Nanobody design against a bacterial GIY-YIG domain-containing protein

Target sequence: MPDKNWSSYLLKCSDGSLYCGVTKNMENRLIKHNEGTASKDTRSRLPVKLAAIKGDFTKREAFHLEYQIKNTPTHKKIATLNDWKPEN

Starting nanobody, numbered sequentially along the chain: QVQLVESGGGLVQAGDSLRLSCAASGRLSSNAIIGWFRQALGKEREFVAVIIGNGGITYYTDSVKGRFTISRDNAKNTVYLQMNSLKPEDTAVYYCARDGYYDVEEGGRAEDYYYWGQGTQVTVSS

Here is the predicted structure of the unmutated complex.
């Protein structure tokens, strides 16, 4: 069975926007974002804080959810993360 | 499937400390979301603390901040709740739970977790 060690997450950026990402290690990823070495999108809007997180997903599930959230209006991103269910 | 077993509860006096353990039978990932909840007699389960990943990200309900510390020993596949300066109001059955969703602004909700331990009783006498 594929490993279920991926998470999808939302960060609250300094300008109030939400950044969506996926990771196998949320702690390290958050550090990298705040060091300015993770993404140019968040680098210009530091500091960032965790807003919400959901796991345990396969890689495919996490990236699929990331894609859906990136195509979702900002005010719906948290609800989309919370409500999403993997298909069997 | 991960099974969770809590231990370390007991009867203590106000001001005492206890350390609860939550041993997982299955592998905990570096992204596992593991929480402690408690249920006092006649009340619903309420969030106490959460640890996300290998131990770097933690959050607490307001009533336990500064008194309780959640931690994780990755080699032992175990999560701990160190409870200091216990009060009679901390009396409850304590449960660990896993595979949740966590919203930092709203806090932990019991319905967001699929895997639960059997609970361990903590009783704090005045």
């Amino acid at each position: 069975m594929p490993d279920k060690n991926w998470s999808s997450y939302l960060l609250k950026c300094s300008d109030g926007s939400l950044y969506c990402g996926v990771t196998k290690n949320m702690e390290n990823r958050l550090i990298k974002h705040n060091e300015g070495t993770a993404s140019k999108d968040t680098r210009s809007r530091l500091p960032v804080k965790l807003a919400a997180i959901k796991g345990d997903f396969t890689k495919r599930e996490a990236f699929h959810l990331e894609y859906q959230i990136k195509n979702t209006p900002t005010h719906k991103k948290i609800a989309t993360l919370n409500d999403w269910k993997p298909e069997n | 499937q991960v099974q969770l077993v809590e231990s370390g509860g007991g009867l203590v006096q106000a001001g005492d400390s206890l350390r609860l353990s939550c041993a997982a039978s299955g592998r905990l990932s570096s992204n596992a979301i593991i929480g402690w909840f408690r249920q006092a007699l006649g009340k619903e389960r309420e969030f106490v603390a959460v640890i996300i990943g290998n131990g770097g990200i933690t959050y607490y309900t307001d009533s336990v901040k500064g008194r309780f510390t959640i931690s994780r020993d990755n080699a032992k596949n175990t999560v701990y709740l160190q409870m200091n300066s216990l009060k009679p109001e901390d009396t409850a059955v304590y449960y660990c739970a896993r595979d949740g969703y966590y919203d930092v602004e709203e806090g932990g909700r019991a319905e967001d977790y699929y895997y639960w331990g059997q609970g361990t009783q903590v009783t704090v006498s005045s």

Nothing here rests on a binding experiment: every structure and outcome is a computed prediction.

Round 1. The starting nanobody, the first template, takes Ser30 to Glu in CDR1 and Gly100 to His in CDR3. Ser30 hydrogen-bonds to the target's Lys24 backbone, while Gly100 grazes its Ile53, Lys54 and Gly55. The variant scores far below the template and cannot be placed reliably. Either larger side chain might crowd the interface.

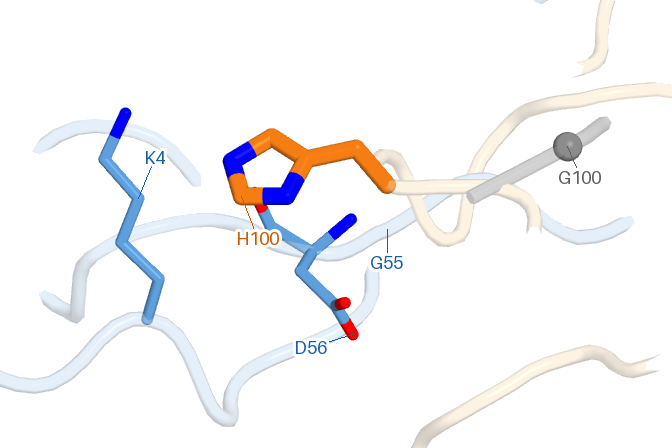
Gly100 to His, overlaid on the template's pose near target Lys4, Gly55 and Asp56, with the old side chain gray, the new one orange and target residues blue. Only one of the repeated predictions is pictured each time, with dashes for its possible hydrogen bonds; the text goes by what most predictions agree on, which may be fewer bonds.

Round 2. Ser30, with its bond to the target's Lys24 backbone, changes to Thr alone. The result is about level with the template, which stays. Threonine makes the same bond, so its extra methyl group seems to add little.

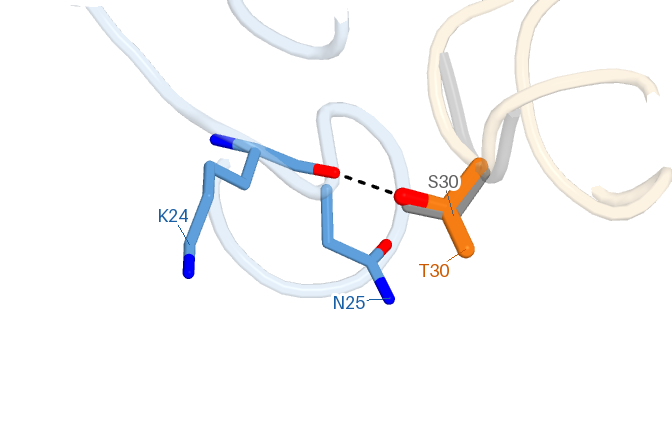
Ser30 to Thr beside target Lys24 and Asn25.

Round 3. The substitutions are Gly56 to Ala and Tyr59 to Lys in CDR2, and Tyr102 to Thr in CDR3. Gly56 bonds through its backbone to target Glu27, Tyr59 brushes Leu50, and Tyr102 pairs backbone to backbone with Ile53. Together they score far below the template, with no dependable binding position. Backbone bonds need the right loop shape, which any of these changes might disturb.

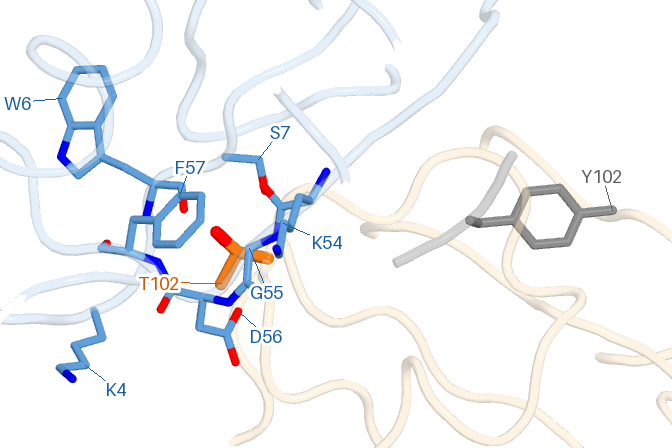
Tyr102 to Thr, overlaid on the template's pose near target Trp6, Ser7 and Lys54 to Phe57.

Round 4. Ile33 to Val shortens a CDR1 side chain that rests against Ile53 and Lys54 on a target strand. This scores below the template. Valine reaches Ile53 but not Lys54, and although the binder's Asn31 gains a hydrogen bond to target Ser7, the lost packing probably matters more.

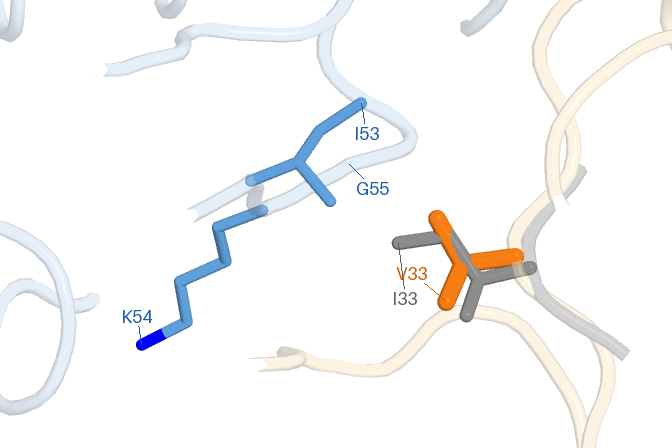
Ile33 to Val beside target Ile53, Lys54 and Gly55.

Round 5. Ile57 to Arg in CDR2 accompanies Tyr101 to His in CDR3. Ile57 lies on the target's helical Met26 and Glu27; Tyr101 sits among Ala52, Ile53, Lys54, Leu81 and Asn82. The pair scores far below the template, and its placement is uncertain. Both substitutions make a packing side chain more polar, a plausible cost at either site.

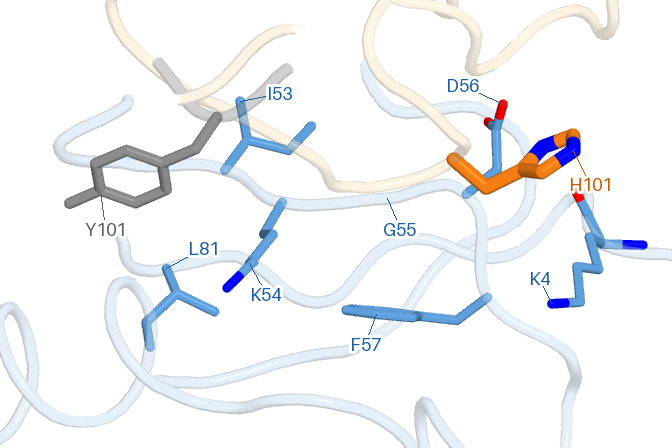
Tyr101 to His, overlaid on the template's pose near target Ile53 to Phe57 and Leu81.

Round 6. Ile33 to Tyr comes with Val104 to Ile and Arg109 to His, both in CDR3. Ile33 touches target Ile53 and Lys54, Val104 lies against Leu50 and Ala51 with a backbone bond to the latter, and Arg109 skims Asn82. The variant scores far below the template and finds no convincing pose. Extra bulk against the strand may be responsible, but this round cannot single out a substitution.

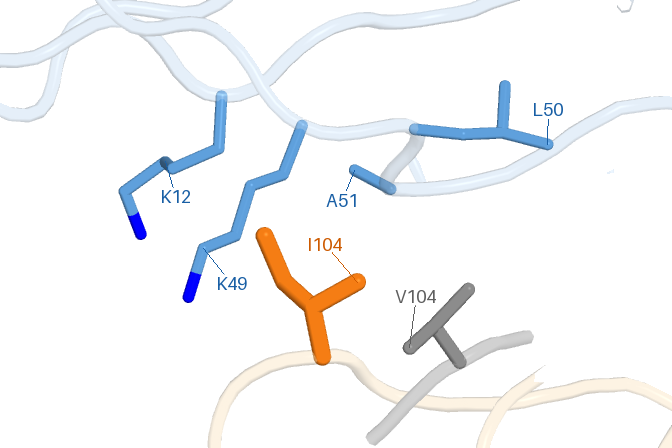
Val104 to Ile beside target Lys12, Lys49, Leu50 and Ala51.

Round 7. This round combines Ala32 to Ser in CDR1, Tyr59 to Asp and Tyr102 to Ile. Ala32 and Tyr59 lightly touch target Asp56 and Leu50 respectively, and Tyr102 has its backbone bond to Ile53. Their replacement scores far below the template, leaving the complex unresolved. As in round 3, both tyrosines are gone, so one may support the binding loops, though neither is isolated.

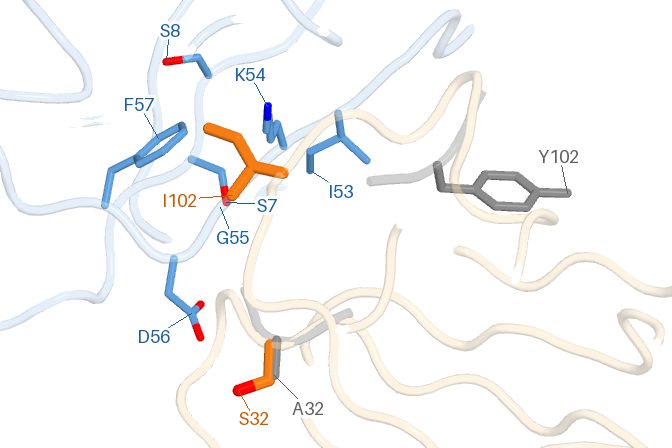
Tyr102 to Ile and Ala32 to Ser, overlaid on the template's pose near target Ser7, Ser8 and Ile53 to Phe57.

Round 8. Ile33 to Tyr now appears alone, at the contact with target Ile53 and Lys54. It scores far below the template, again without a reliable placement, and so could account for round 6 by itself. Given the valine result, this space seems to fit isoleucine and to be too tight for an aromatic ring.

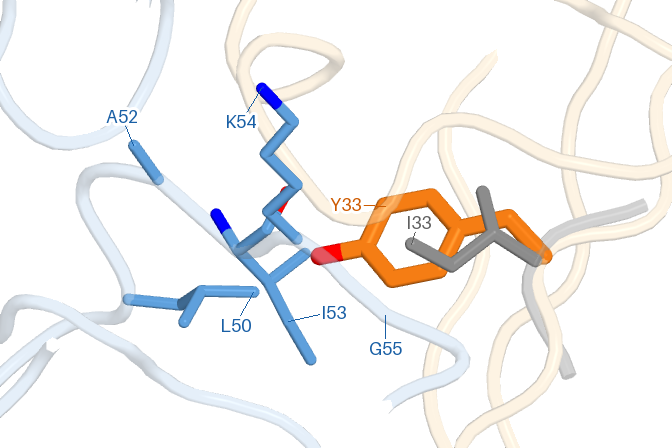
Ile33 to Tyr, overlaid on the template's pose near target Leu50 and Ala52 to Gly55.

Round 9. Tyr101 to Phe removes the hydroxyl from the ring lying between the target's Ala52 to Lys54 strand and its helical Leu81 and Asn82. The variant scores above the template and replaces it. Phenylalanine keeps these contacts except Ile53. In CDR1, Asn31 gains a bond to target Ser7, while it and Ser29 lose contacts with Asn5. The partly nonpolar site probably suits a ring that has no hydroxyl to bury.

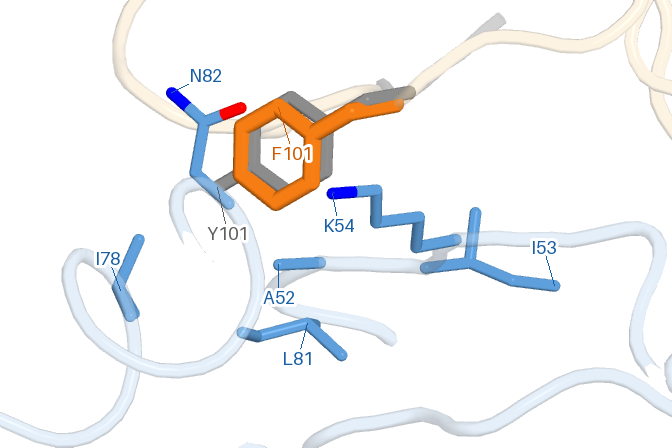
Tyr101 to Phe among target Ala52, Ile53, Lys54, Ile78, Leu81 and Asn82.

Round 10. Ile52 to Arg alters a CDR2 residue that leans on the target's Ile53. It scores far below the new template, and no trustworthy pose emerges. A long, charged side chain is likely a poor fit for this hydrophobic contact.

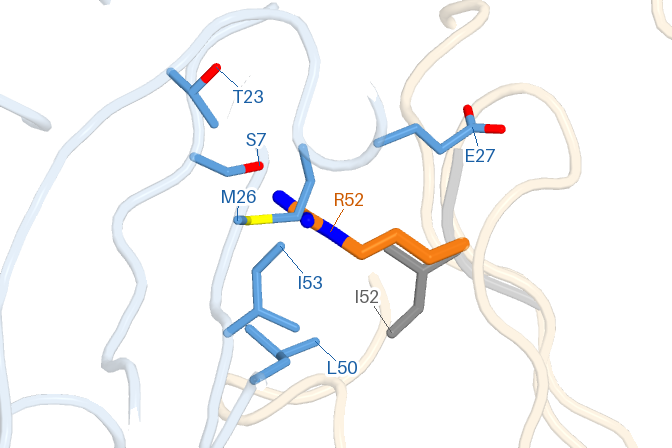
Ile52 to Arg, overlaid on the template's pose near target Ser7, Thr23, Met26, Glu27, Leu50 and Ile53.

Round 11. Tyr59 to Asp and Arg109 to Ile replace residues that only graze target Leu50 and Asn82 respectively. The pair scores below the template. Neither new residue holds a contact, so these light touches, or their support of the loops, may have some value.

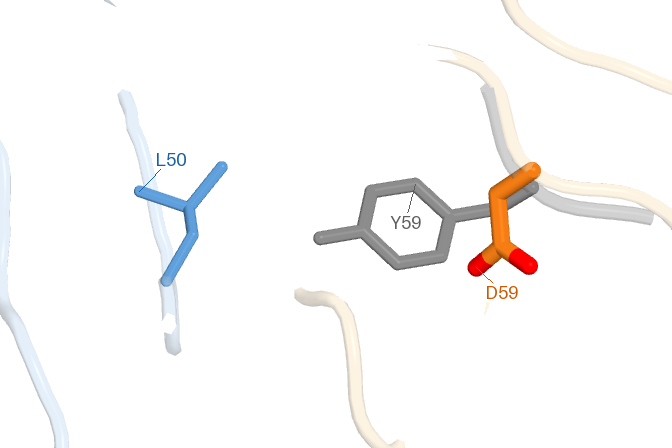
Tyr59 to Asp near target Leu50.

Round 12. Ile52 to Leu, against target Ile53, is paired with Arg109 to Ser, at the edge of Asn82. This scores below the template. Leucine still meets Ile53, but serine loses touch with the target. The binder's Asn31 gives up bonds to Ser7 and the Met26 backbone, while CDR1 gains packing against Asn5 and binder Asp99 against Asp56. Those lost bonds may explain the drop, with either substitution a possible cause.

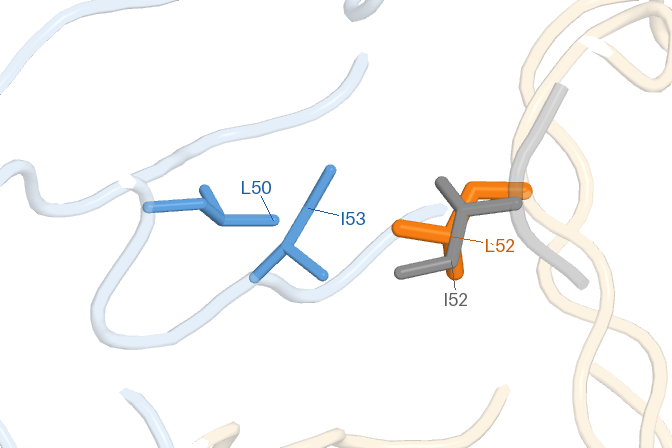
Ile52 to Leu beside target Leu50 and Ile53.

Round 13. Gly53 to Tyr changes a CDR2 position with no lasting target contact. The variant scores below the template. Tyrosine finds no partner, and the binder's Gly56 loses its backbone bond to target Glu27, suggesting that the glycine helps shape this turn.

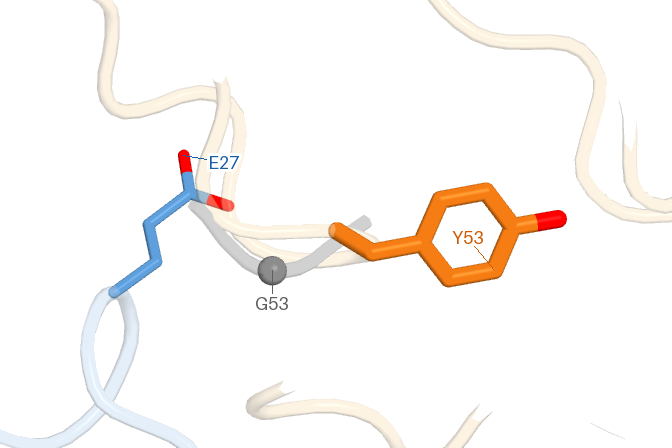
Gly53 to Tyr near target Glu27.

Round 14. Asn54 to Ile and Gly55 to Lys in CDR2 join Gly100 to Leu. The first two positions brush target Glu27, and Gly100 skims Ile53 to Gly55. The combination scores above the template and is carried forward. Ile54 and Lys55 now bond to Glu27 through their backbones. Leu100 pairs with the target's Gly55 backbone and rests against Gly55 and Asp56, and binder Ser29 bonds to Asp56. Ile33 loses its strand contacts and Asn31 its packing against Lys24. The new backbone bonds plausibly outweigh these losses, though the credit cannot be divided.

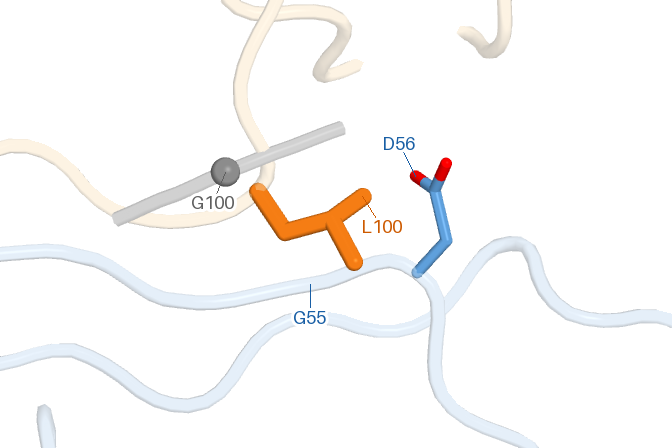
Gly100 to Leu beside target Gly55 and Asp56.

Round 15. Asp99 to Leu and Tyr114 to Asn change CDR3 residues that have no persistent target contact in the current template. The variant scores above it and takes its place. Neither new residue engages the target. The binder's Asn31 regains packing against Lys24 and bonds to the Asn25 backbone, while Ser29 loses its Asp56 bond and Leu100 its packing against Gly55. The contacts offer no clear explanation, although removing Asp99, close to target Asp56 in the starting design, may ease repulsion.

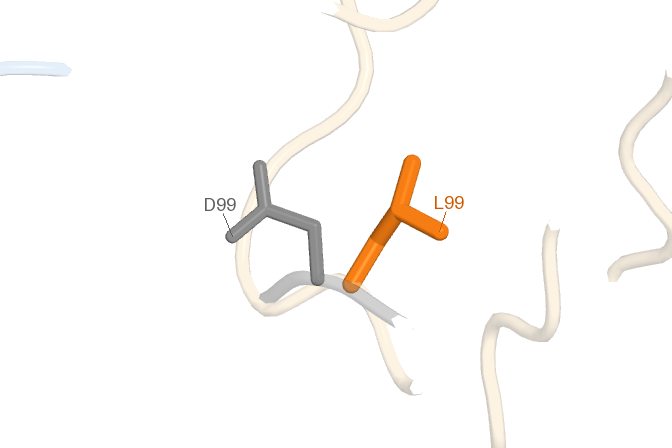
Asp99 to Leu, with no target residue near enough to draw.

Round 16. The substitutions are Tyr59 to Ser, Leu100 to Val and Phe101 to Leu. Tyr59 grazes target Leu50, Leu100 engages Gly55 and Asp56, and Phe101 touches Ala52, Lys54, Leu81 and Asn82. The trio scores far below the template. Valine preserves Leu100's contacts, but serine makes none, and Leu101 no longer reaches Ala52 or Leu81. Binder Asp103 gains a bond to Asn82, while Asn31 loses bonds to Thr23 and Asn25, and Ile52 parts from Ile53. Losing the ring is a likely contributor.

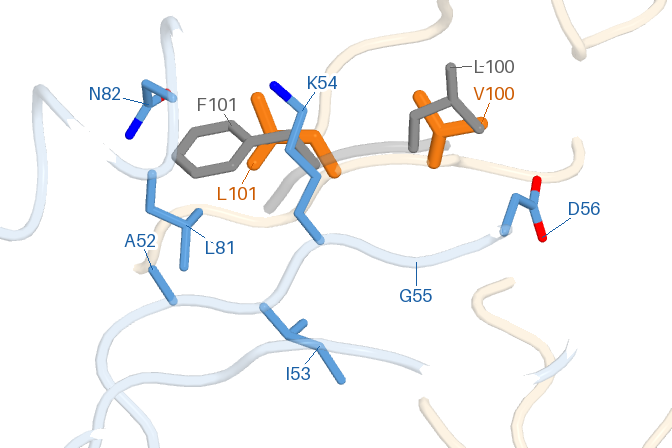
Phe101 to Leu and Leu100 to Val near target Ala52 to Asp56, Leu81 and Asn82.

Round 17. Leu100 to Glu, beside target Gly55 and Asp56, comes with Val104 to Phe, against Leu50 and Ala51. The result scores below the template. Both backbone bonds survive and Phe104 retains the packing, but Glu100 brings a negative charge close to Asp56. Binder Asn31 trades its Asn25 bond for one to Lys24, and Ile57 reaches Leu50. Repulsion is the simplest explanation, though the larger ring may contribute.

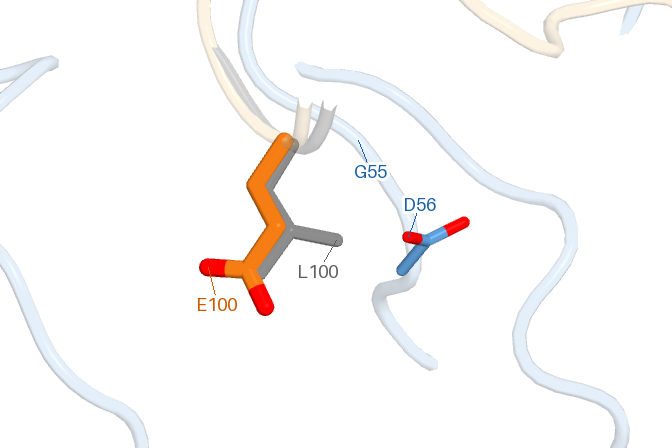
Leu100 to Glu beside target Gly55 and Asp56.

Round 18. Ser29 to Glu changes a CDR1 residue that brushes target Asn5, while Phe101 to Leu again replaces the ring between strand and helix. The pair scores far below the template. Glu29 rests against Asn5 but approaches the like-charged Asp56. Leu101 again misses Ala52 and Leu81, and Asp103 again bonds to Asn82. The parallel with round 16 suggests that leucine underfills this site, though it is never tested alone.

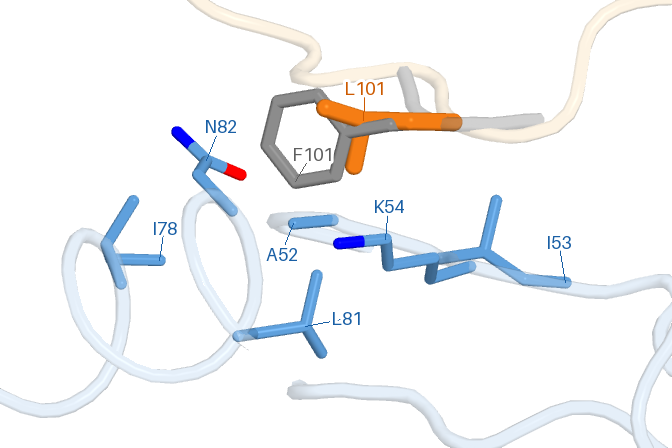
Phe101 to Leu among target Ala52, Ile53, Lys54, Ile78, Leu81 and Asn82.

The best design is the round 15 template, which scores far above the start and has a confidently predicted interface. It carries Asn54 to Ile, Gly55 to Lys, Asp99 to Leu, Gly100 to Leu, Tyr101 to Phe and Tyr114 to Asn.

Final sequence: QVQLVESGGGLVQAGDSLRLSCAASGRLSSNAIIGWFRQALGKEREFVAVIIGIKGITYYTDSVKGRFTISRDNAKNTVYLQMNSLKPEDTAVYYCARLLFYDVEEGGRAEDYNYWGQGTQVTVSS

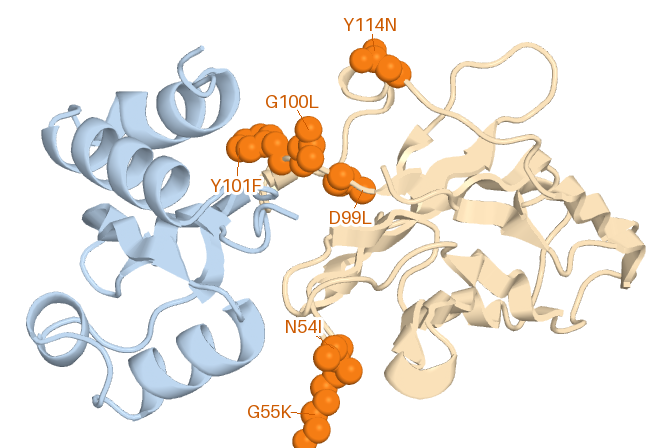
The final complex, with the target pale blue, the binder pale orange and side chains that differ from the start as orange spheres.

The predictions favor a CDR3 that runs along the target's strand and adjoining loop, with Val104, Tyr102 and Leu100 making backbone bonds to Ala51, Ile53 and Gly55. Position 101 does best with phenylalanine, a nonpolar ring spanning target Ala52 and Leu81. Arg98 supplies a salt bridge to target Asp56.

In CDR2, they favor isoleucines at 52 and 57, against target Ile53 and the Met26 to Leu30 helix respectively, and a turn whose backbone at 54 to 56 bonds to Glu27. In CDR1, the small polar Asn31, never varied here, bonds to target Ser7 and the backbone of Thr23, Asn25 and Met26.

The clearest substitutions to avoid are tyrosine at binder positions 33 and 53, arginine at 52 and, in the starting context, valine at 33. Evidence from combined substitutions also argues against acidic residues near target Asp56, losing the ring at 101, and replacing Tyr59, Tyr102 or Arg109.